# Designing a minibinder against a YjgF-like protein

A protein surface that mixes aromatic rings, acidic side chains and exposed backbone poses a chemical problem: a partner must cover the nonpolar atoms without leaving the polar ones cut off from hydrogen bonds. This site, on a YjgF-like protein from leotiomyceta, spreads such a mixture over helices and loops. The binder is a helical miniprotein of 94 residues.

Target sequence: MSKFQLFDYAGWGEFAATEVHMSQSVRVGDRIEISGQGKFGILNTLEVPCANQRLQAQIENAFANVDLALKNAGASKGVGQAYKVVSYHCPLGEKTTELMVKAFRKHFPDHRPLWTEIGVAKLGLPDMKVEIEVVAVAD

Starting binder sequence: MREFSEREKEEARETLRRIAREVRREGRDLTVEEMREVLEGIAIASGVPVSDGGGDLYYRYLRWLLKKHLSDDDADFLARKMKRSPEALLRALQ

The two are predicted to dock like this:
């Protein structure tokens, strides 16, 4: 039975499952796909991003949420098991690609994922600057 | 984010109740420090991180978390105060 299996991590994932009628991850065989992840989910730091650092902090938060969603769905090494990245940016500005490449080097030291980088007029919540979805291999 | 003991979670819930009571009694907005305490309190009591946020859906999420730990009236009250004070949130995070 090659059905898909849905996963909803604690916190935002559980809320979205009940109140938004969506899931965070799906597993089909050894392939995992996730909903776009932004600044919600696993993260709070008391570090305060300034306006210039909000993009970098949002990218870091998005990757932390990607990592959580993948681990929750059976990729024990998390983001390191992703082989395709689609990133959505509001706006796609001068520093965006530079900061994304910095994050890519940190999170993918041993491979280079497929990447589509998209500028969009607006993301789903106010003040969102980035949203990231990936496709990964399960354990 | 580390795991919190049941004592720490109960202390967080008590802090949330105290802030709701004081702010309601005084008919005022949250201070920057109170906003920080509420965000930390939600995270500790719920065992999940929270971040700066905005928009109606995110405040519905915060209210959903608060209702797991507070009376409906207190949860609704605090969520409304947080929604109306986004500038205090930004300063609390500076």
């Amino acid at each position: 039975m090659s059905k898909f299996q849905l996963f909803d991590y604690a916190g935002w994932g559980e809320f979205a499952a009940t109140e938004v009628h969506m899931s965070q991850s799906v597993r089909v065989g050894d392939r995992i796909e996730i909903s776009g992840q932004g600044k919600f989910g696993i993260l709070n730091t008391l570090e305060v991003p300034c306006a210039n650092q909000r993009l970098q902090a949002q990218i870091e938060n998005a990757f932390a949420n990607v990592d959580l969603a993948l681990k929750n769905a059976g990729a024990s090494k998390g983001v390191g098991q992703a082989y395709k990245v689609v990133s959505y940016h509001c706006p796609l500005g001068e520093k965006t690609t530079e900061l994304m490449v910095k994050a890519f080097r940190k999170h993918f030291p041993d491979h280079r994922p497929l990447w589509t980088e998209i500028g969009v007029a607006k993301l789903g919540l106010p003040d969102m600057k980035v949203e990231i979805e990936v496709v990964a291999v399960a354990d | 984010m580390r795991e919190f003991s049941e004592r720490e979670k109960e202390e967080a819930r008590e802090t949330l109740r105290r802030i709701a009571r004081e702010v309601r009694r005084e008919g005022r907005d949250l201070t920057v420090e109170e906003m920080r305490e509420v965000l930390e309190g939600i995270a500790i009591a719920s065992g999940v991180p929270v971040s700066d946020g905005g928009g109606d859906l995110y405040y519905r999420y915060l209210r959903w978390l608060l209702k797991k730990h507070l009376s409906d009236d207190d949860a609704d009250f605090l969520a409304r105060k947080m929604k109306r004070s986004p500038e205090a949130l930004l300063r609390a995070l500076q």

All structures and outcomes here are computed predictions, and none has been tested in the laboratory.

In the starting design, helix 3 of the binder lays Leu57, Tyr61 and Trp64 against a patch around target Trp12 and Phe15. The preceding binder loop meets target Ala10, Gly11 and the stretch from Lys39 to Asn44. Each new design makes one edit to the reference, the best binder so far, which is initially the starting design.

## The C-terminal region, helix 3 and the loop before it

Editing the binder's terminal glutamine 94 to arginine leaves predicted affinity about the same. Gln94 only grazes target Val48, and Arg94 finds no lasting partner, so the added charge appears to have little to act on. The reference is unchanged.

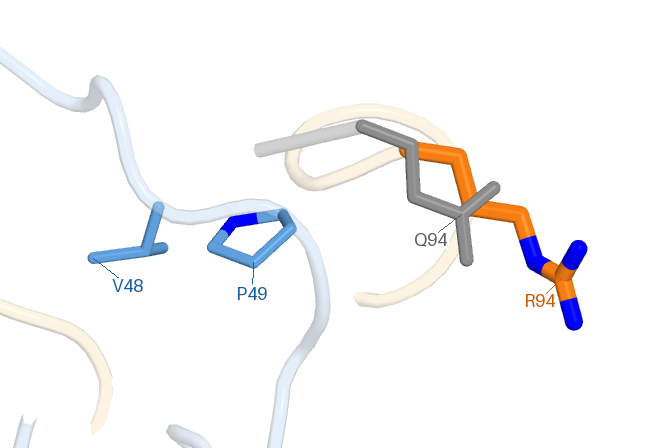
Glutamine 94 to arginine, with the old side chain in gray, the new one in orange, and target Val48 and Pro49 in blue. In every panel, a dashed line is a polar contact in that particular model; only those that persist from model to model count as bonds in the text.

Changing tyrosine 61 to leucine, in helix 3, is predicted to weaken binding greatly. Tyr61 rests against target Gly11, Trp12 and Phe15 and forms a hydrogen bond to the Trp12 backbone. Leucine is hydrophobic but has neither the flat ring nor the hydroxyl, which may be why this binder cannot be placed reliably on the target. Tyrosine stays.

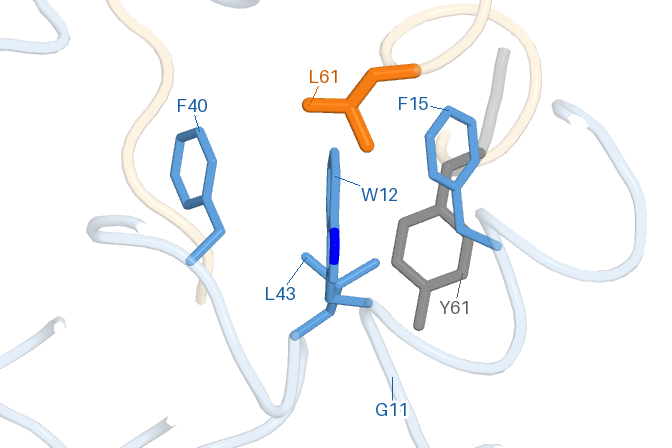
Tyrosine 61 to leucine, with target Gly11, Trp12, Phe15, Phe40 and Leu43.

Glycine 55 to leucine, in the loop before helix 3, gives a far lower predicted affinity. Gly55 makes only glancing contact with target Pro126, and with leucine the arrangement of the complex becomes uncertain. The position may lack room for a large side chain, or the loop may need a backbone shape that glycine adopts easily. The edit is dropped.

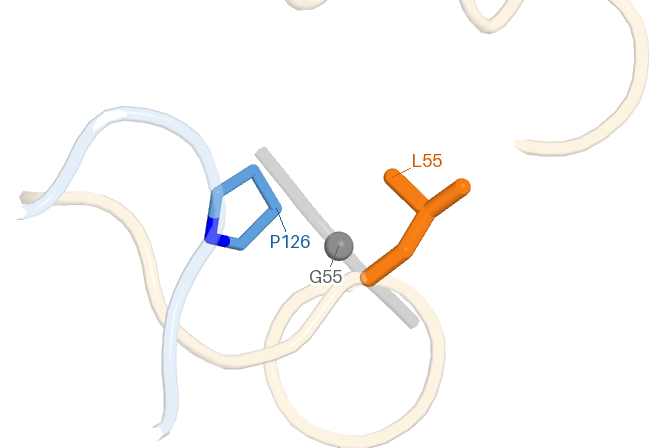
Glycine 55 to leucine, beside target Pro126.

The edit of proline 86 to serine, in helix 4, is predicted to strengthen binding. Pro86 has no persistent contact, and Ser86 merely brushes target Cys50, but binder Met35 now meets target Pro49 and binder Leu89 meets target Cys50. Removing the rigid proline plausibly lets helices 2 and 4 settle against this target loop. This design becomes the reference.

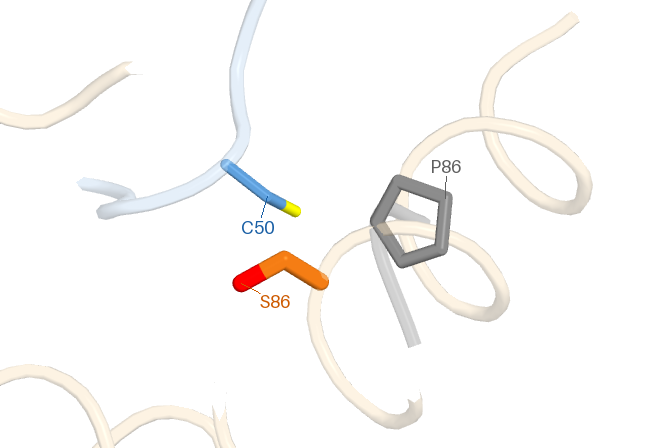
Proline 86 to serine, near target Cys50.

With tryptophan 64 changed to isoleucine in helix 3, predicted affinity is much lower. The broad indole of Trp64 covers target Glu14 and Phe15, whereas Ile64 reaches only Phe15. A compact, branched side chain seems unable to span this part of the target helix, and the reference keeps tryptophan.

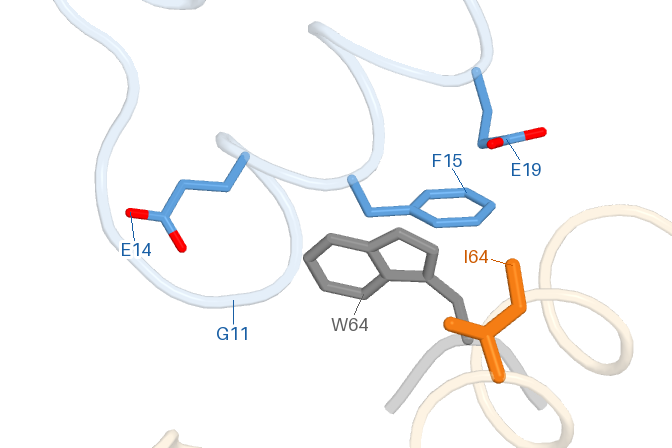
Tryptophan 64 to isoleucine, with target Gly11, Glu14, Phe15 and Glu19.

Tyrosine 61 to alanine is predicted to weaken binding severely, and no trustworthy placement of the binder emerges. A methyl group can replace neither the ring's packing against target Gly11, Trp12 and Phe15 nor the hydrogen bond. Taken with the leucine design, this suggests that nonpolar character alone is insufficient here. The edit is discarded.

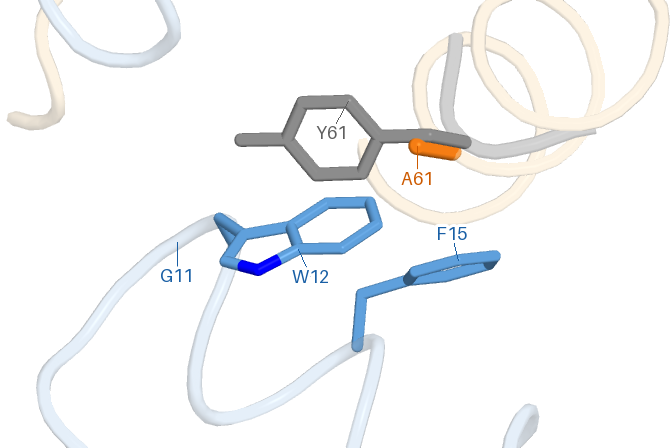
Tyrosine 61 to alanine, with target Gly11, Trp12 and Phe15.

## Helices 2 and 4 beside target Pro49

Valine 32 to isoleucine, in helix 2, makes little difference to predicted binding. The faint contact of Val32 with target Pro49 disappears, as does the packing of binder Leu89 against target Cys50. Neither seems to carry much weight in this design, and the reference stands.

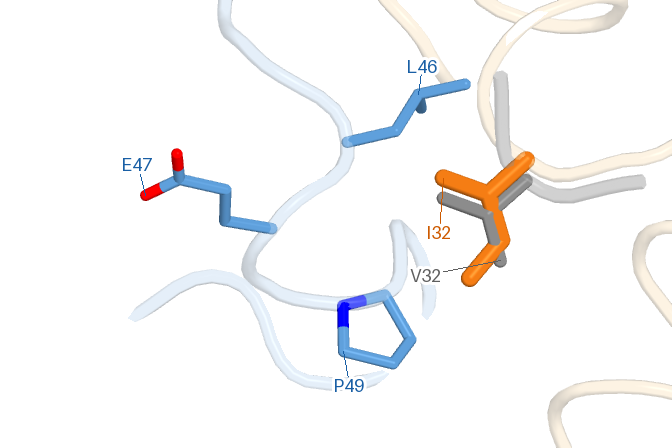
Valine 32 to isoleucine, with target Leu46, Glu47 and Pro49.

Editing methionine 35 to leucine, in the same helix, raises predicted affinity. Met35 lies against target Pro49, while Leu35 has no sustained contact with the target. The gains appear elsewhere in the binder: Ser51 hydrogen bonds to the backbone of target Gly41, Tyr58 reaches target Trp12, and Leu89 meets target Pro49. The shorter side chain may therefore act indirectly, by changing how the binder sits. The new reference carries both Ser86 and Leu35.

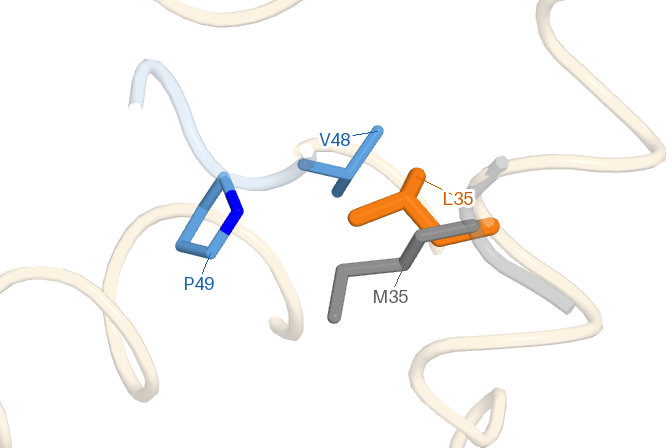
Methionine 35 to leucine, with target Val48 and Pro49.

Serine 86 to methionine leaves predicted affinity essentially level. Where serine brushes target Cys50, methionine lies against target Pro49, and binder Asp52 gains hydrogen bonds with target Lys39, Ala51 and Asn52. However, binder Ser51 loses its bond to target Gly41, while binder Leu57 and Tyr58 part from target Leu125 and Trp12, respectively. Gains and losses appear to cancel, and Ser86 is retained.

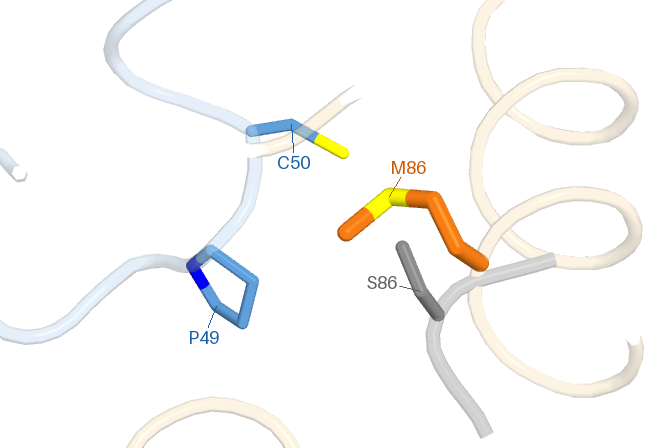
Serine 86 to methionine, with target Pro49 and Cys50.

## Around the target's aromatic helix and proline loop

Changing the binder's valine 48 to tyrosine is predicted to weaken binding. At this loop position both side chains contact target Ala10 and Gly11, so the contacts do not explain the difference. The larger ring finds no new partner and may simply fit less comfortably. Valine remains.

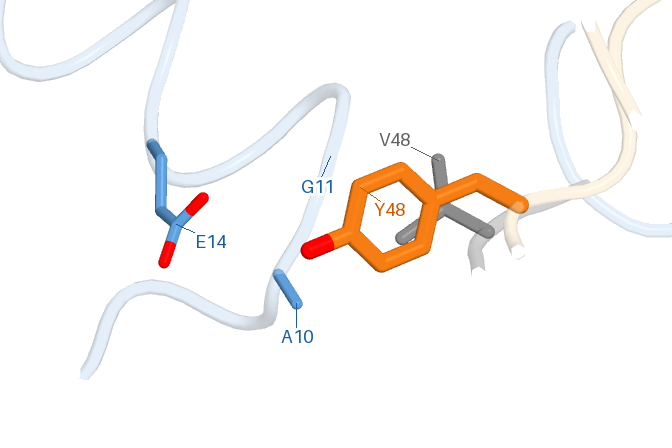
Binder valine 48 to tyrosine, with target Ala10, Gly11 and Glu14.

Arginine 60 to methionine, in helix 3, has no appreciable effect on predicted affinity. Arg60 forms a salt bridge with target Glu19, which Met60 exchanges for nonpolar contact with target Phe15. Charged groups give up favorable hydration when they pair, so a salt bridge may be worth no more than modest packing. The reference keeps arginine.

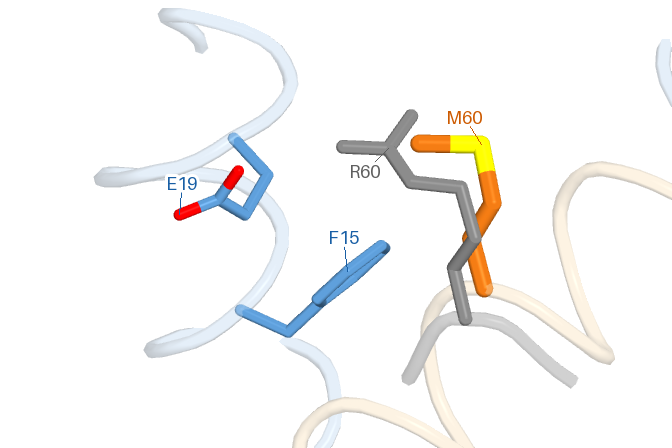
Arginine 60 to methionine, with target Phe15 and Glu19.

For leucine 35 to isoleucine, predicted affinity is lower. Unlike leucine, Ile35 presses against target Pro49, and the contacts of binder Ser51 with target Gly41 and binder Tyr58 with target Trp12 are lost. The pattern resembles that of Met35, suggesting that contact from this position goes with a less favorable seating. The Met86 design loses those same contacts without penalty, however, so they are unlikely to be the whole explanation. Leu35 stays.

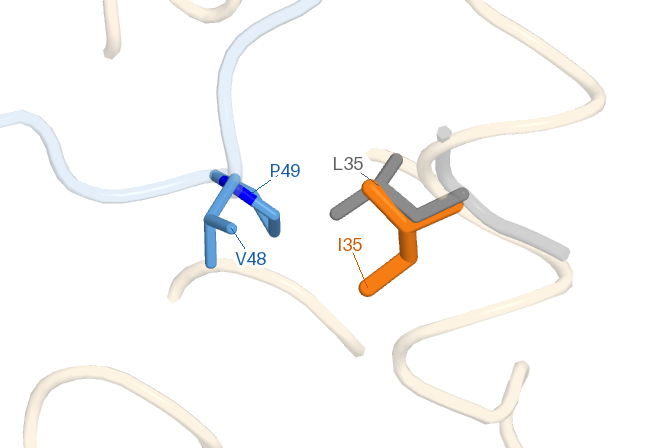
Leucine 35 to isoleucine, with target Val48 and Pro49.

## The binder's central loop and the face of helix 3

Serine 51 to glutamine is predicted to weaken binding sharply. In the reference, this loop serine bonds to the backbone of target Gly41 and sits against target Thr45. Gln51 keeps the Gly41 bond, adds one to the backbone of target Lys39, and trades Thr45 for target Phe40, while binder Pro49 loses contact with Gly41. The longer side chain may displace the loop at a cost that an extra hydrogen bond cannot repay. The edit is not kept.

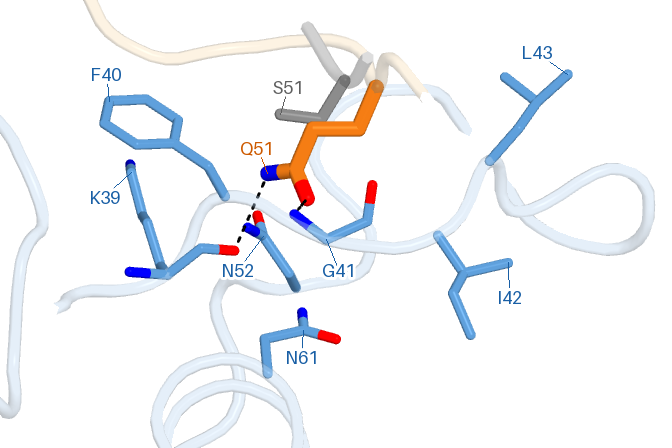
Serine 51 to glutamine, with target residues including Lys39, Phe40, Gly41 and Ile42.

Glycine 54 to arginine, in the same loop, lowers predicted affinity. Gly54 lightly touches target Phe40, Leu125 and Pro126. Arg54 lies along target Pro126 and Asp127 and forms a salt bridge with the latter, but binder Asp52 loses its packing and hydrogen bond with target Cys50, and binder Tyr58 leaves target Trp12. Accommodating arginine apparently disturbs more than the ion pair supplies, and glycine is retained.

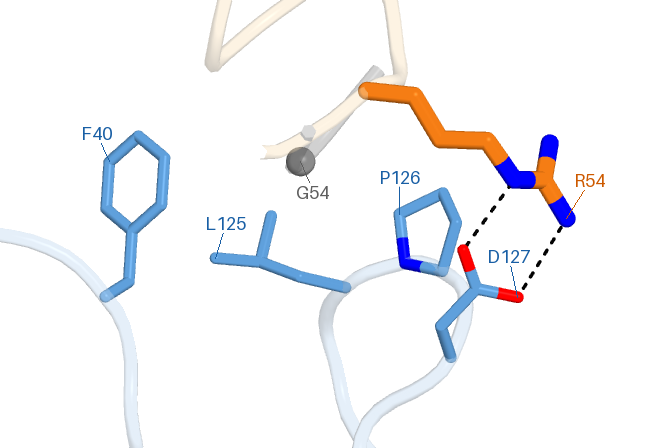
Glycine 54 to arginine, with target Phe40, Leu125, Pro126 and Asp127.

Editing tryptophan 64 to aspartate gives a much lower predicted affinity. In place of the indole's contact with target Glu14 and Phe15, Asp64 scarcely reaches Phe15, and binder Leu90 also parts from target Cys50. Lost coverage is the likely cause, as with isoleucine, perhaps compounded by a negative charge near target Glu14. The reference is unchanged.

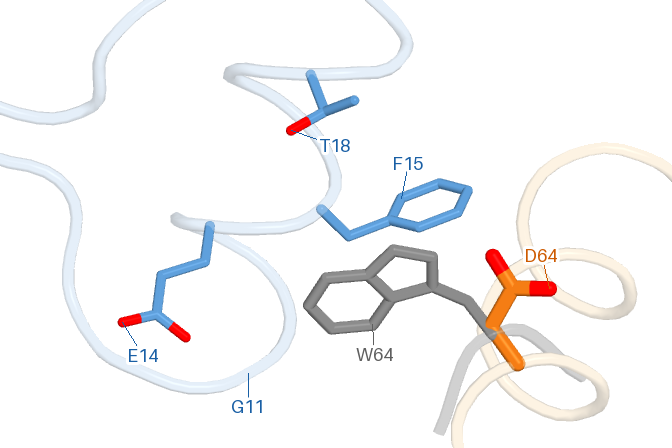
Tryptophan 64 to aspartate, with target Gly11, Glu14, Phe15 and Thr18.

Tryptophan 64 to tyrosine is predicted to weaken binding by a large margin. Tyr64 holds target Phe15 but not Glu14. Farther away, binder Pro49, Ser51 and Leu90 lose their respective contacts with target Ile42, Gly41 and Cys50. All three replacements give up Glu14, which suggests that the size and shape of the indole matter beyond its being aromatic. Tryptophan stays.

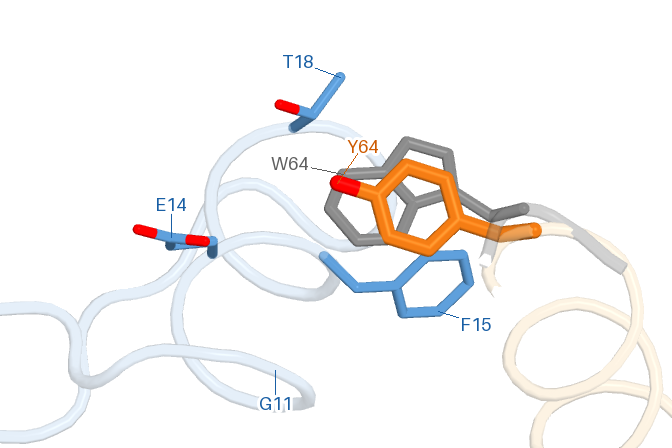
Tryptophan 64 to tyrosine, with target Gly11, Glu14, Phe15 and Thr18.

## The interface as a whole

The best design carries two edits, proline 86 to serine and methionine 35 to leucine. Its predicted affinity is far higher than that of the starting design, and its interface is modelled with confidence.

Final binder sequence: MREFSEREKEEARETLRRIAREVRREGRDLTVEELREVLEGIAIASGVPVSDGGGDLYYRYLRWLLKKHLSDDDADFLARKMKRSSEALLRALQ

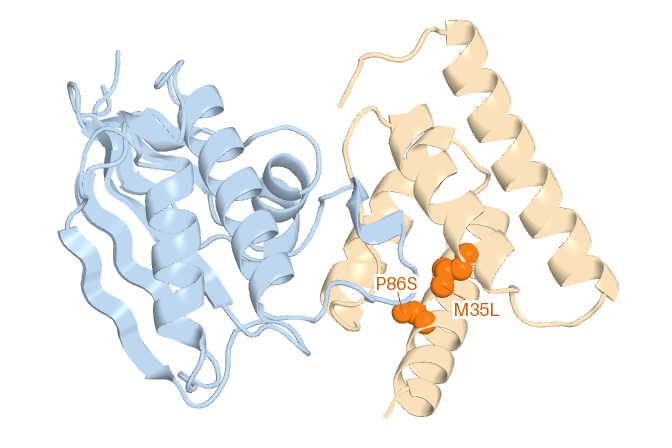
The final complex, with the target in pale blue, the binder in pale orange, and the edited side chains Leu35 and Ser86 as orange spheres.

The predictions favor a binder that covers target Gly11, Trp12, Glu14 and Phe15 with large aromatic side chains: tyrosine at position 61, for its ring and its hydrogen bond to the target backbone, and tryptophan at 64, for its breadth. Binder Leu57 and Tyr58 extend this nonpolar surface toward target Leu125 and Phe40, while position 60 accepts either arginine or methionine.

In the binder loop, the predictions favor small residues, namely Val48, a hydrogen-bonding Ser51, Gly54 and Gly55. Target Pro49 and Cys50 are met by binder Asp52, Leu89 and Leu90, with leucine preferred at nearby position 35 and serine or methionine at 86. The choices to avoid are smaller side chains at 61 and 64, methionine or isoleucine at 35, proline at 86, and added bulk at the small loop positions, even when it offers a new hydrogen bond or salt bridge.